# Interface changes in a nanobody designed against a thioesterase domain-containing protein

The starting design was a nanobody that set all three CDR loops against a thioesterase domain-containing protein from Betaproteobacteria. All structures here were modeled, and every effect on binding is a prediction drawn from them, not a measurement.

Target sequence: MAAFMQKIPFSQHLGIKVDALQKGMARLSMAIRPEFMTSWGTAHGGSILALLDITLSMTARTLYDPPRSIMTIDLSTQFIGTTTGILRAEGRVLKAGQTTVFCEGEARSDAGELVAKAIGTFRTRSPK

Starting nanobody: QVQLVESGGGSVQAGGSLRLSCAASGNTSKIFAMGWFRQGPGKEREGVASIVRSLGLTYYTDSVKGRFTISQDNAKNTIYLQMNSLKPEDTAMYFCAGMKEWTERWYRRSSVDYWGRGTQVTVSS

Co-folded model of the target and the binder:
Amino acid sequence: MAAFMQKIPFSQHLGIKVDALQKGMARLSMAIRPEFMTSWGTAHGGSILALLDITLSMTARTLYDPPRSIMTIDLSTQFIGTTTGILRAEGRVLKAGQTTVFCEGEARSDAGELVAKAIGTFRTRSPK
Amino acid sequence: QVQLVESGGGSVQAGGSLRLSCAASGNTSKIFAMGWFRQGPGKEREGVASIVRSLGLTYYTDSVKGRFTISQDNAKNTIYLQMNSLKPEDTAMYFCAGMKEWTERWYRRSSVDYWGRGTQVTVSS
């Protein structure tokens, strides 16, 4: 059994929760703690990026049974707003090639206000 | 079109162990997550454990954490429930469950799309 998500200490340290999963989609959330804030008291861009990267990479992972290695190639993000509460992200697959998965996603505040939009490219390798 | 068949139930003394199996057959491509539910005498059917097949993510209700382990063999379309340190309150009919999608509310009966017939587990003191 490949329980790779249970082996990601970074996701656990960030307090990232999985809200929903299906083939080609993931929704995750993260409470913005003081350690995740800018000096201005709102979510740091790095915190938003971390949630989006994990969300989109998990989105790509949902395509494969058995699981495959997924590695981020790039992540392009527009920071539109911010939040001091719960940050919620959803990722969707745009296209899956032989070794490459293209995803898009967004992060929103708990009130539904758009915080960021992203596109990402992920490399996959078949299990040996 | 989807069939779930449980096995491995039986009687055991408190403190003992049992291993349940559930084989999925038919149009199993519709099953994104699988799990175990149980229904004790006079009680509502409740979630026990779930597994997201493609990711290997496992989830447990608090009453079984540390004692039960869900696992899978994707090549056989089969999940398992290793039940250790069994208690009389674990006595129930155990059902295999299939889900088209997984959510944080997986433990609710309404989250299940496909049910097995169940296998009885009886734990005596």
């Amino acid at each position: 059994m490949a329980a790779f998500m249970q082996k990601i200490p970074f996701s656990q340290h960030l307090g990232i929760k999985v809200d929903a999963l299906q083939k080609g989609m993931a929704r995750l959330s993260m409470a913005i703690r003081p350690e995740f804030m800018t000096s201005w008291g709102t979510a740091h861009g790095g915190s938003i990026l971390a949630l989006l990267d994990i969300t989109l990479s998990m989105t790509a992972r949902t395509l494969y049974d058995p699981p495959r290695s997924i590695m981020t190639i790039d992540l392009s993000t527009q920071f539109i707003g911010t939040t001091t509460g719960i940050l919620r992200a959803e990722g969707r697959v745009l296209k899956a090639g032989q070794t490459t998965v293209f995803c898009e996603g967004e992060a929103r505040s708990d009130a539904g206000e758009l915080v960021a939009k992203a596109i990402g490219t992920f490399r996959t390798r078949s299990p040996k | 079109q989807v069939q779930l068949v449980e096995s491995g139930g039986g009687s055991v003394q408190a403190g003992g162990s049992l291993r349940l199996s559930c084989a999925a057959s038919g149009n199993t491509s519709k099953i994104f997550a699988m799990g175990w539910f149980r229904q004790g005498p006079g009680k509502e059917r409740e979630g026990v454990a779930s597994i997201v097949r493609s990711l290997g993510l496992t989830y447990y209700t608090d009453s079984v954490k540390g004692r039960f382990t869900i696992s899978q063999d994707n090549a056989k379309n089969t999940i398992y429930l290793q039940m250790n340190s069994l208690k009389p309150e674990d006595t129930a009919m155990y059902f295999c469950a299939g889900m088209k999608e997984w959510t944080e509310r997986w433990y609710r009966r309404s989250s299940v799309d496909y049910w097995g017939r169940g296998t009885q587990v009886t734990v005596s003191s």

Numbering is sequential along each chain and follows no antibody scheme. In CDR1, F32 rested on target L21, Q22, K23 and T62. In CDR2, V52 and L55 also met target L21, with L55 reaching helix residues M58 and R61, while T58 hydrogen-bonded to target Q6. Binder R53, S54 and N74 gathered around target D65. In CDR3, W102 and E104 made backbone hydrogen bonds to a target strand at L21 and D19, respectively.

## 1. R53S

Binder R53, in CDR2, formed a salt bridge with target D65. With serine there, predicted binding was improved, and the variant became the current lead. S53 hydrogen-bonded to D65, and binder E101 gained contact with target Q22. A short hydroxyl side chain may satisfy this aspartate without the cost of immobilizing a long arginine.

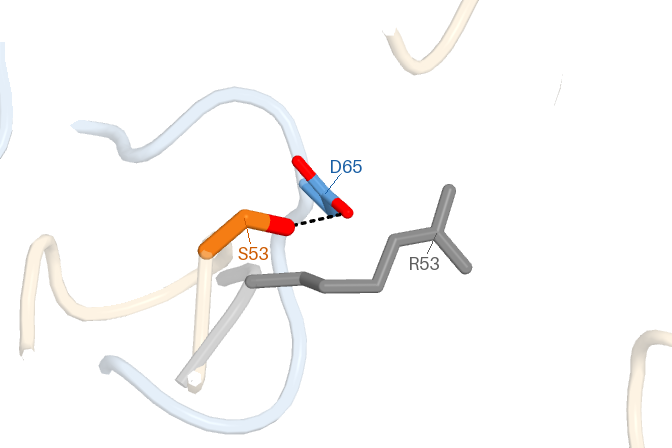
R53S beside target D65, with the old side chain in gray, the new one in orange and target residues in blue. The close-ups each come from a single predicted structure, whose polar contacts are dashed; the text follows the consensus of the predictions, so the two can differ.

## 2. V52D, G56N and Y59A

Within CDR2, V52 lay against target L21, G56 skimmed the target's N-terminus, and Y59 grazed V18. The variant scored below the current lead. D52 had no stable partner, N56 brushed target P67, and A59 met M1, while binder S53 and S54 lost hold of D65. Putting a charge beside hydrophobic L21 was a plausible cause, though it was not tested alone.

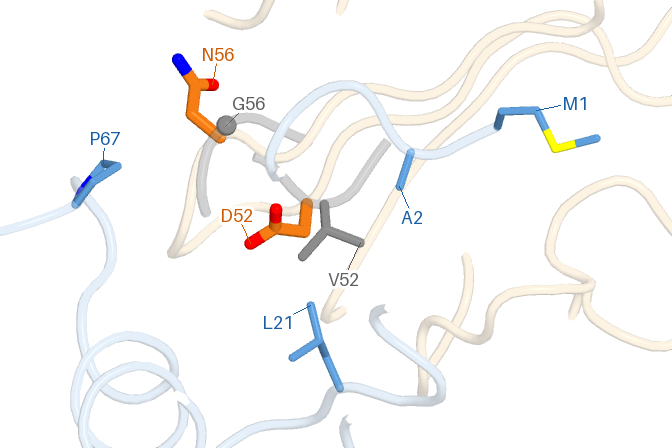
G56N and V52D with target M1, A2, L21 and P67.

## 3. G56S and E104K

Binder G56 made only glancing contact, while E104 bonded to the backbone of target D19, bringing two acids close together. The variant was predicted to bind more tightly, and both changes were carried forward. K104 kept the backbone bond and added packing and a salt bridge with D19, although it lay near target R88. S56 remained peripheral, so the charge reversal was the likelier contributor, but the effects were not separated.

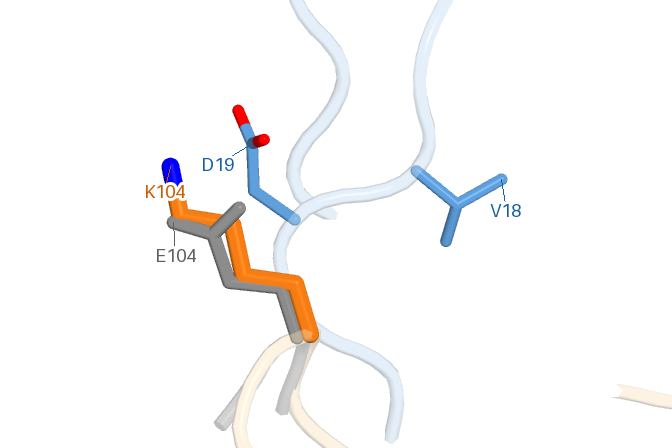
E104K with target V18 and D19.

## 4. S54M and S56I

In CDR2, S54 leaned on target D65, and S56 lightly touched A3, F4, M5 and P67. Predicted binding was reduced. M54 spread across target T62 through D65 and I56 met P67, but binder S53 lost its hydrogen bond to D65. The added nonpolar contact apparently did not repay the disturbance around the aspartate.

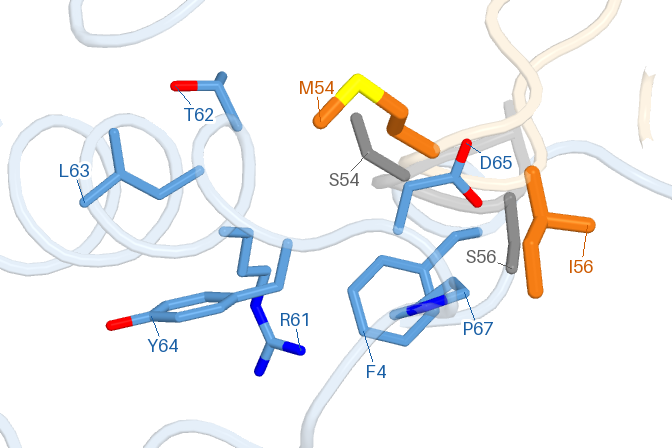
S54M and S56I with target F4, R61 through D65, and P67.

## 5. L57Y and Y59T

In the current lead, CDR2 residue L57 contacted target Q6, and Y59 only grazed V18. Predicted binding was essentially unchanged, and neither change was kept. Y57 reached target F4, Q6, V18 and L21, whereas T59 made no lasting contact. In CDR3, W102 gained target A20, but E101 lost Q22 and a salt bridge with R27. Gains and losses may have canceled.

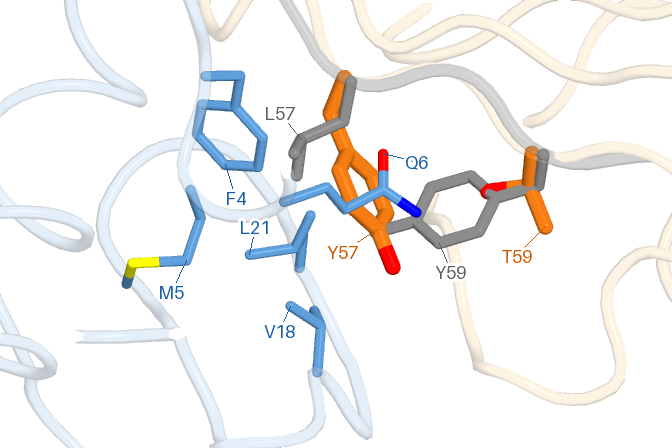
L57Y and Y59T with target F4, M5, Q6, V18 and L21.

## 6. S54W

This step put tryptophan in place of binder S54, next to target D65. The variant was predicted to bind more weakly. W54 still touched D65, but binder S53 lost its hydrogen bond and L55 came away from target L21 and M58. The large ring probably pushed its CDR2 neighbors out of position.

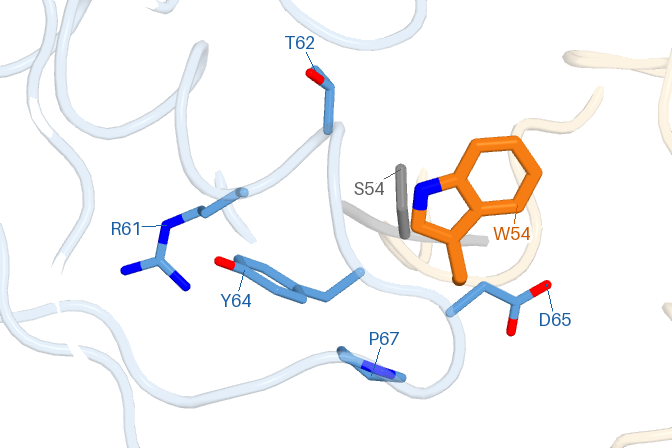
S54W with target R61, T62, Y64, D65 and P67.

## 7. L55G and L57F

Binder L55 nestled among target L21, M58 and R61, while L57 touched Q6. The pair of changes scored far below the current lead. G55 held no contact, and F57 moved onto target F4, L21 and M58. Binder S53 lost its bond to D65, and W102 its packing against L21. A nearby aromatic ring seemingly could not replace the leucine, and glycine may also have loosened the loop.

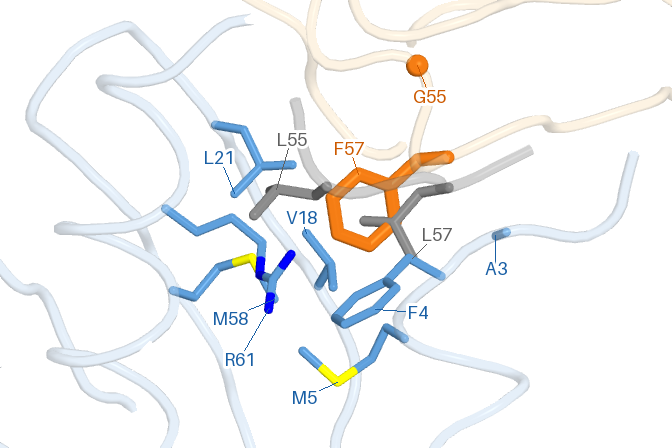
L55G and L57F with target residues including F4, L21, M58 and R61.

## 8. F32W, S54L and L55R

Binder F32 and L55 both lay against target L21 and the adjacent helix, and S54 touched D65. Predicted binding was sharply reduced. The variant could not be placed reliably on the target, so its contacts offered no explanation. Extra bulk and a positive charge near target R61 may have been hard to accommodate.

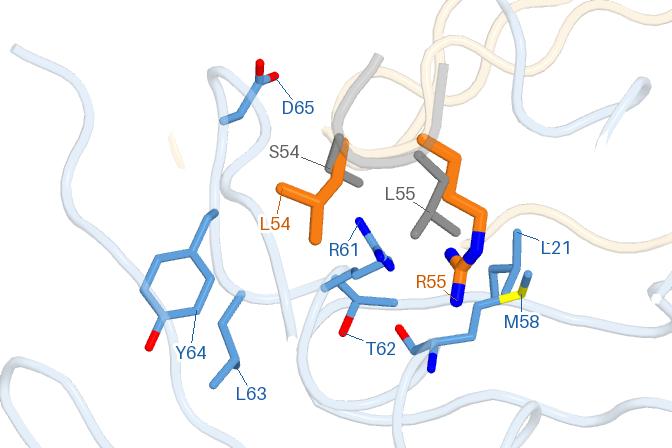
L55R and S54L, overlaid on the current lead's pose, with target L21, M58 and R61 through D65.

## 9. S54R, E101D and W102R

Binder S54 touched target D65, E101 paired with R27, and W102 covered V18 and L21 while bonding to the L21 backbone. This variant was predicted to bind much more weakly, and its position on the target was uncertain. Exchanging an aromatic ring for a charge over a hydrophobic strand was a reasonable suspect, but any of the changes could have contributed.

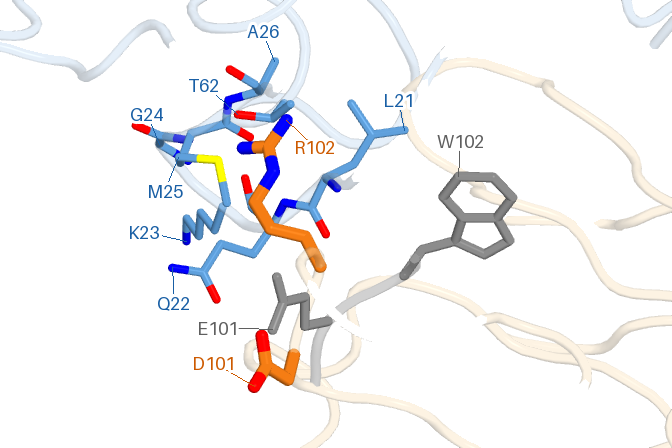
W102R and E101D, superimposed on the current lead's pose, with target L21 through A26 and T62.

## 10. L55V, L57V and Y59H

In CDR2, L55 contacted target L21, M58 and R61, L57 met Q6, and Y59 skimmed V18. The variant scored below the current lead. V55 stayed on the target helix but no longer reached L21, and neither V57 nor H59 held a contact. Binder E101 also lost Q22 and R27. Valine was perhaps too short to span helix and strand.

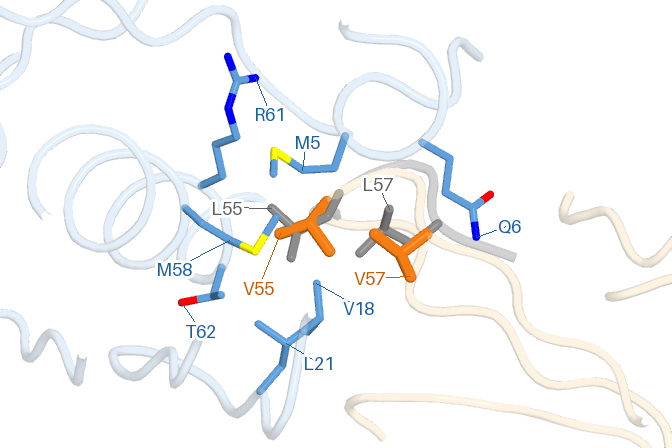
L55V and L57V with target residues including Q6, L21, M58, R61 and T62.

## 11. T28V, L57Y and R105E

Binder L57 touched target Q6, whereas T28 in CDR1 and R105 in CDR3 had no consistent partners. Predicted binding was improved, and all three changes entered the current lead. Y57 lay against target M5, Q6 and M58 and hydrogen-bonded to the Q6 backbone. Binder Y59 now met target A3 and bonded to the F4 backbone, and framework T61 reached target M1.

V28 and E105 stayed off the interface, which pointed to Y57, a side chain able both to pack and to hydrogen-bond. Step 5 had included the same tyrosine without benefit, possibly because it removed Y59. Indirect effects of V28 or E105 could not be excluded.

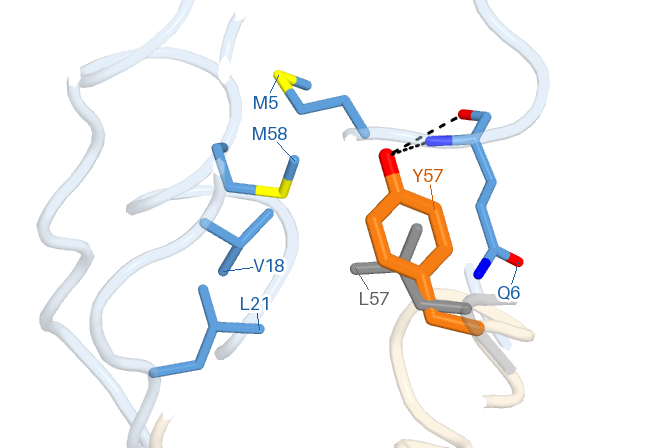
L57Y with target M5, Q6, V18, L21 and M58.

## 12. S56Y, T58L and Y59H

In CDR2, S56 brushed target Q6, K7 and P67, the T58 backbone bonded to Q6, and Y59 engaged A3 and F4. Predicted binding was greatly reduced. Y56 met target F4 and P67, and L58 kept the backbone bond, but H59 merely grazed Q6. Binder Y57 shifted toward V18 and L21, losing M58 and its Q6 bond, while V52 left L21. The changes probably unsettled the tyrosines' hold on the target's N-terminal loop.

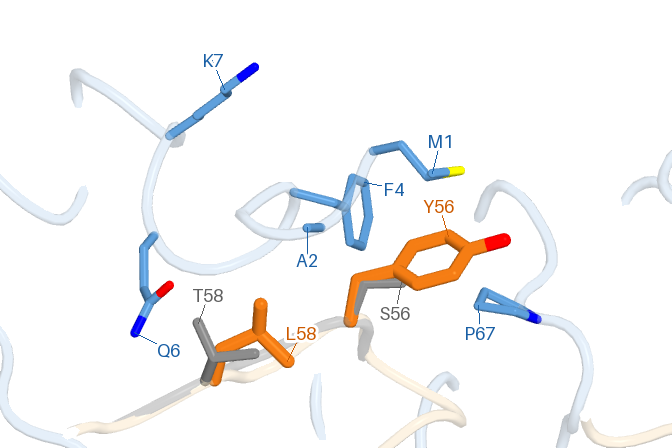
S56Y and T58L with target M1, A2, F4, Q6, K7 and P67.

## 13. S56H

Binder S56 sat at the interface rim, near target Q6, K7 and P67. Histidine left predicted binding about unchanged, and serine was retained. H56 made fuller contact with K7 and P67, suggesting that extra packing at this edge was tolerated but worth little.

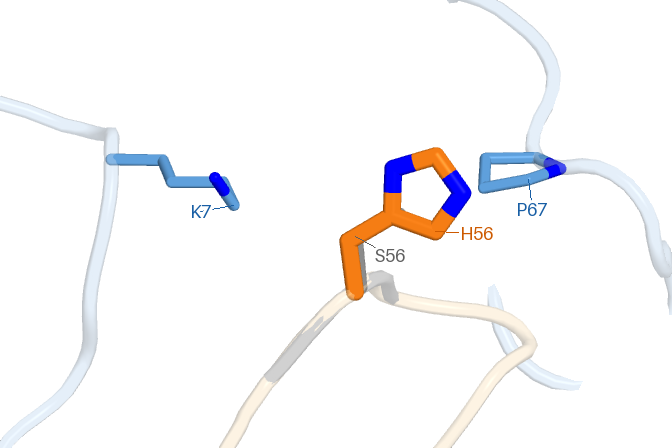
S56H with target K7 and P67.

## 14. T58L and Y107L

Binder T58 bonded through its backbone to target Q6, and Y107 in CDR3 rested on M1. The variant scored far below the current lead. L58 only skimmed the N-terminal loop, and L107 had no stable contact. As in step 12, which shared T58L, binder Y57 lost its Q6 bond and V52 left L21. Threonine may therefore help shape CDR2, although T58L was never tested alone.

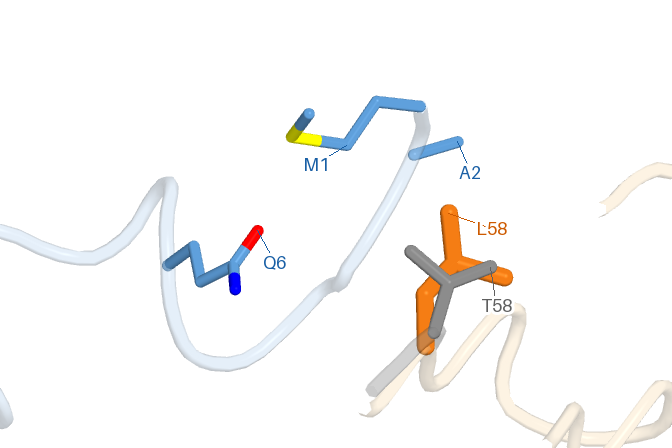
T58L with target M1, A2 and Q6.

## 15. S54N, L55I and E101K

Binder S54 lay loosely near target D65, L55 contacted L21, M58 and R61, and E101 touched Q22 and paired with R27. The variant was predicted to bind far more weakly. N54 bonded to the target T62 backbone, but I55 kept only R61, and K101 only Q22. Binder Y57 and T58 both lost their bonds to Q6. Poorer hydrophobic fit and the missing salt bridge probably both mattered.

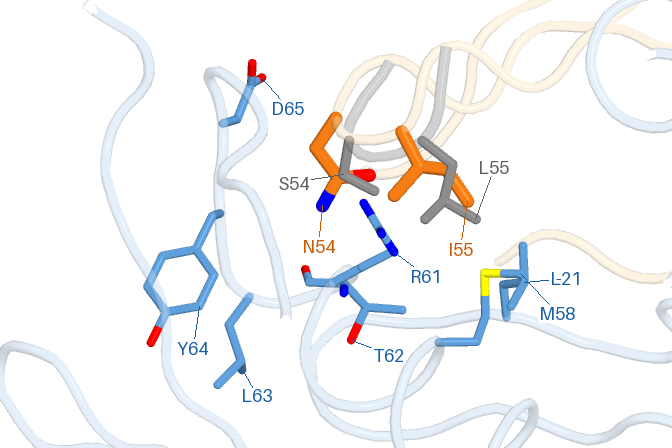
S54N and L55I with target L21, M58 and R61 through D65.

## The final design and what the predictions favor

The best design came from step 11. It carried T28V, R53S, G56S, L57Y, E104K and R105E, had a confidently modeled interface, and was predicted to bind far more tightly than the start.

Final nanobody: QVQLVESGGGSVQAGGSLRLSCAASGNVSKIFAMGWFRQGPGKEREGVASIVSSLSYTYYTDSVKGRFTISQDNAKNTIYLQMNSLKPEDTAMYFCAGMKEWTKEWYRRSSVDYWGRGTQVTVSS

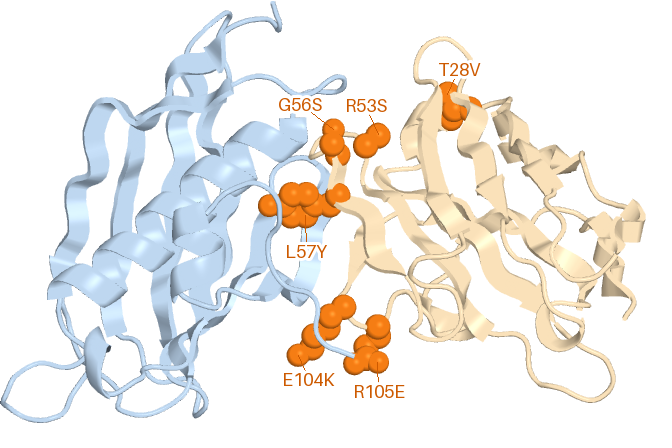
The final complex, with the target in pale blue, the binder in pale orange and side chains that differ from the start as orange spheres.

The predictions favored a hydrophobic center around target L21, built from binder F32, V52, L55 and W102, with leucine at 55 bridging strand and helix. Around it, they favored complementary polar groups: binder K104 opposite D19, E101 opposite R27, and S53 and N74 hydrogen-bonding to D65. Along the target's N-terminal loop, the preferred arrangement was tyrosine at binder positions 57 and 59 with threonine between them.

Binder position 54 was best left small, since every variant that enlarged it scored lower, whereas position 56 tolerated histidine. The predictions also argued against placing charges in the hydrophobic center or replacing L55 or T58, although that evidence came from combined changes. New contacts at the rim did not improve predicted binding when established ones were lost in exchange.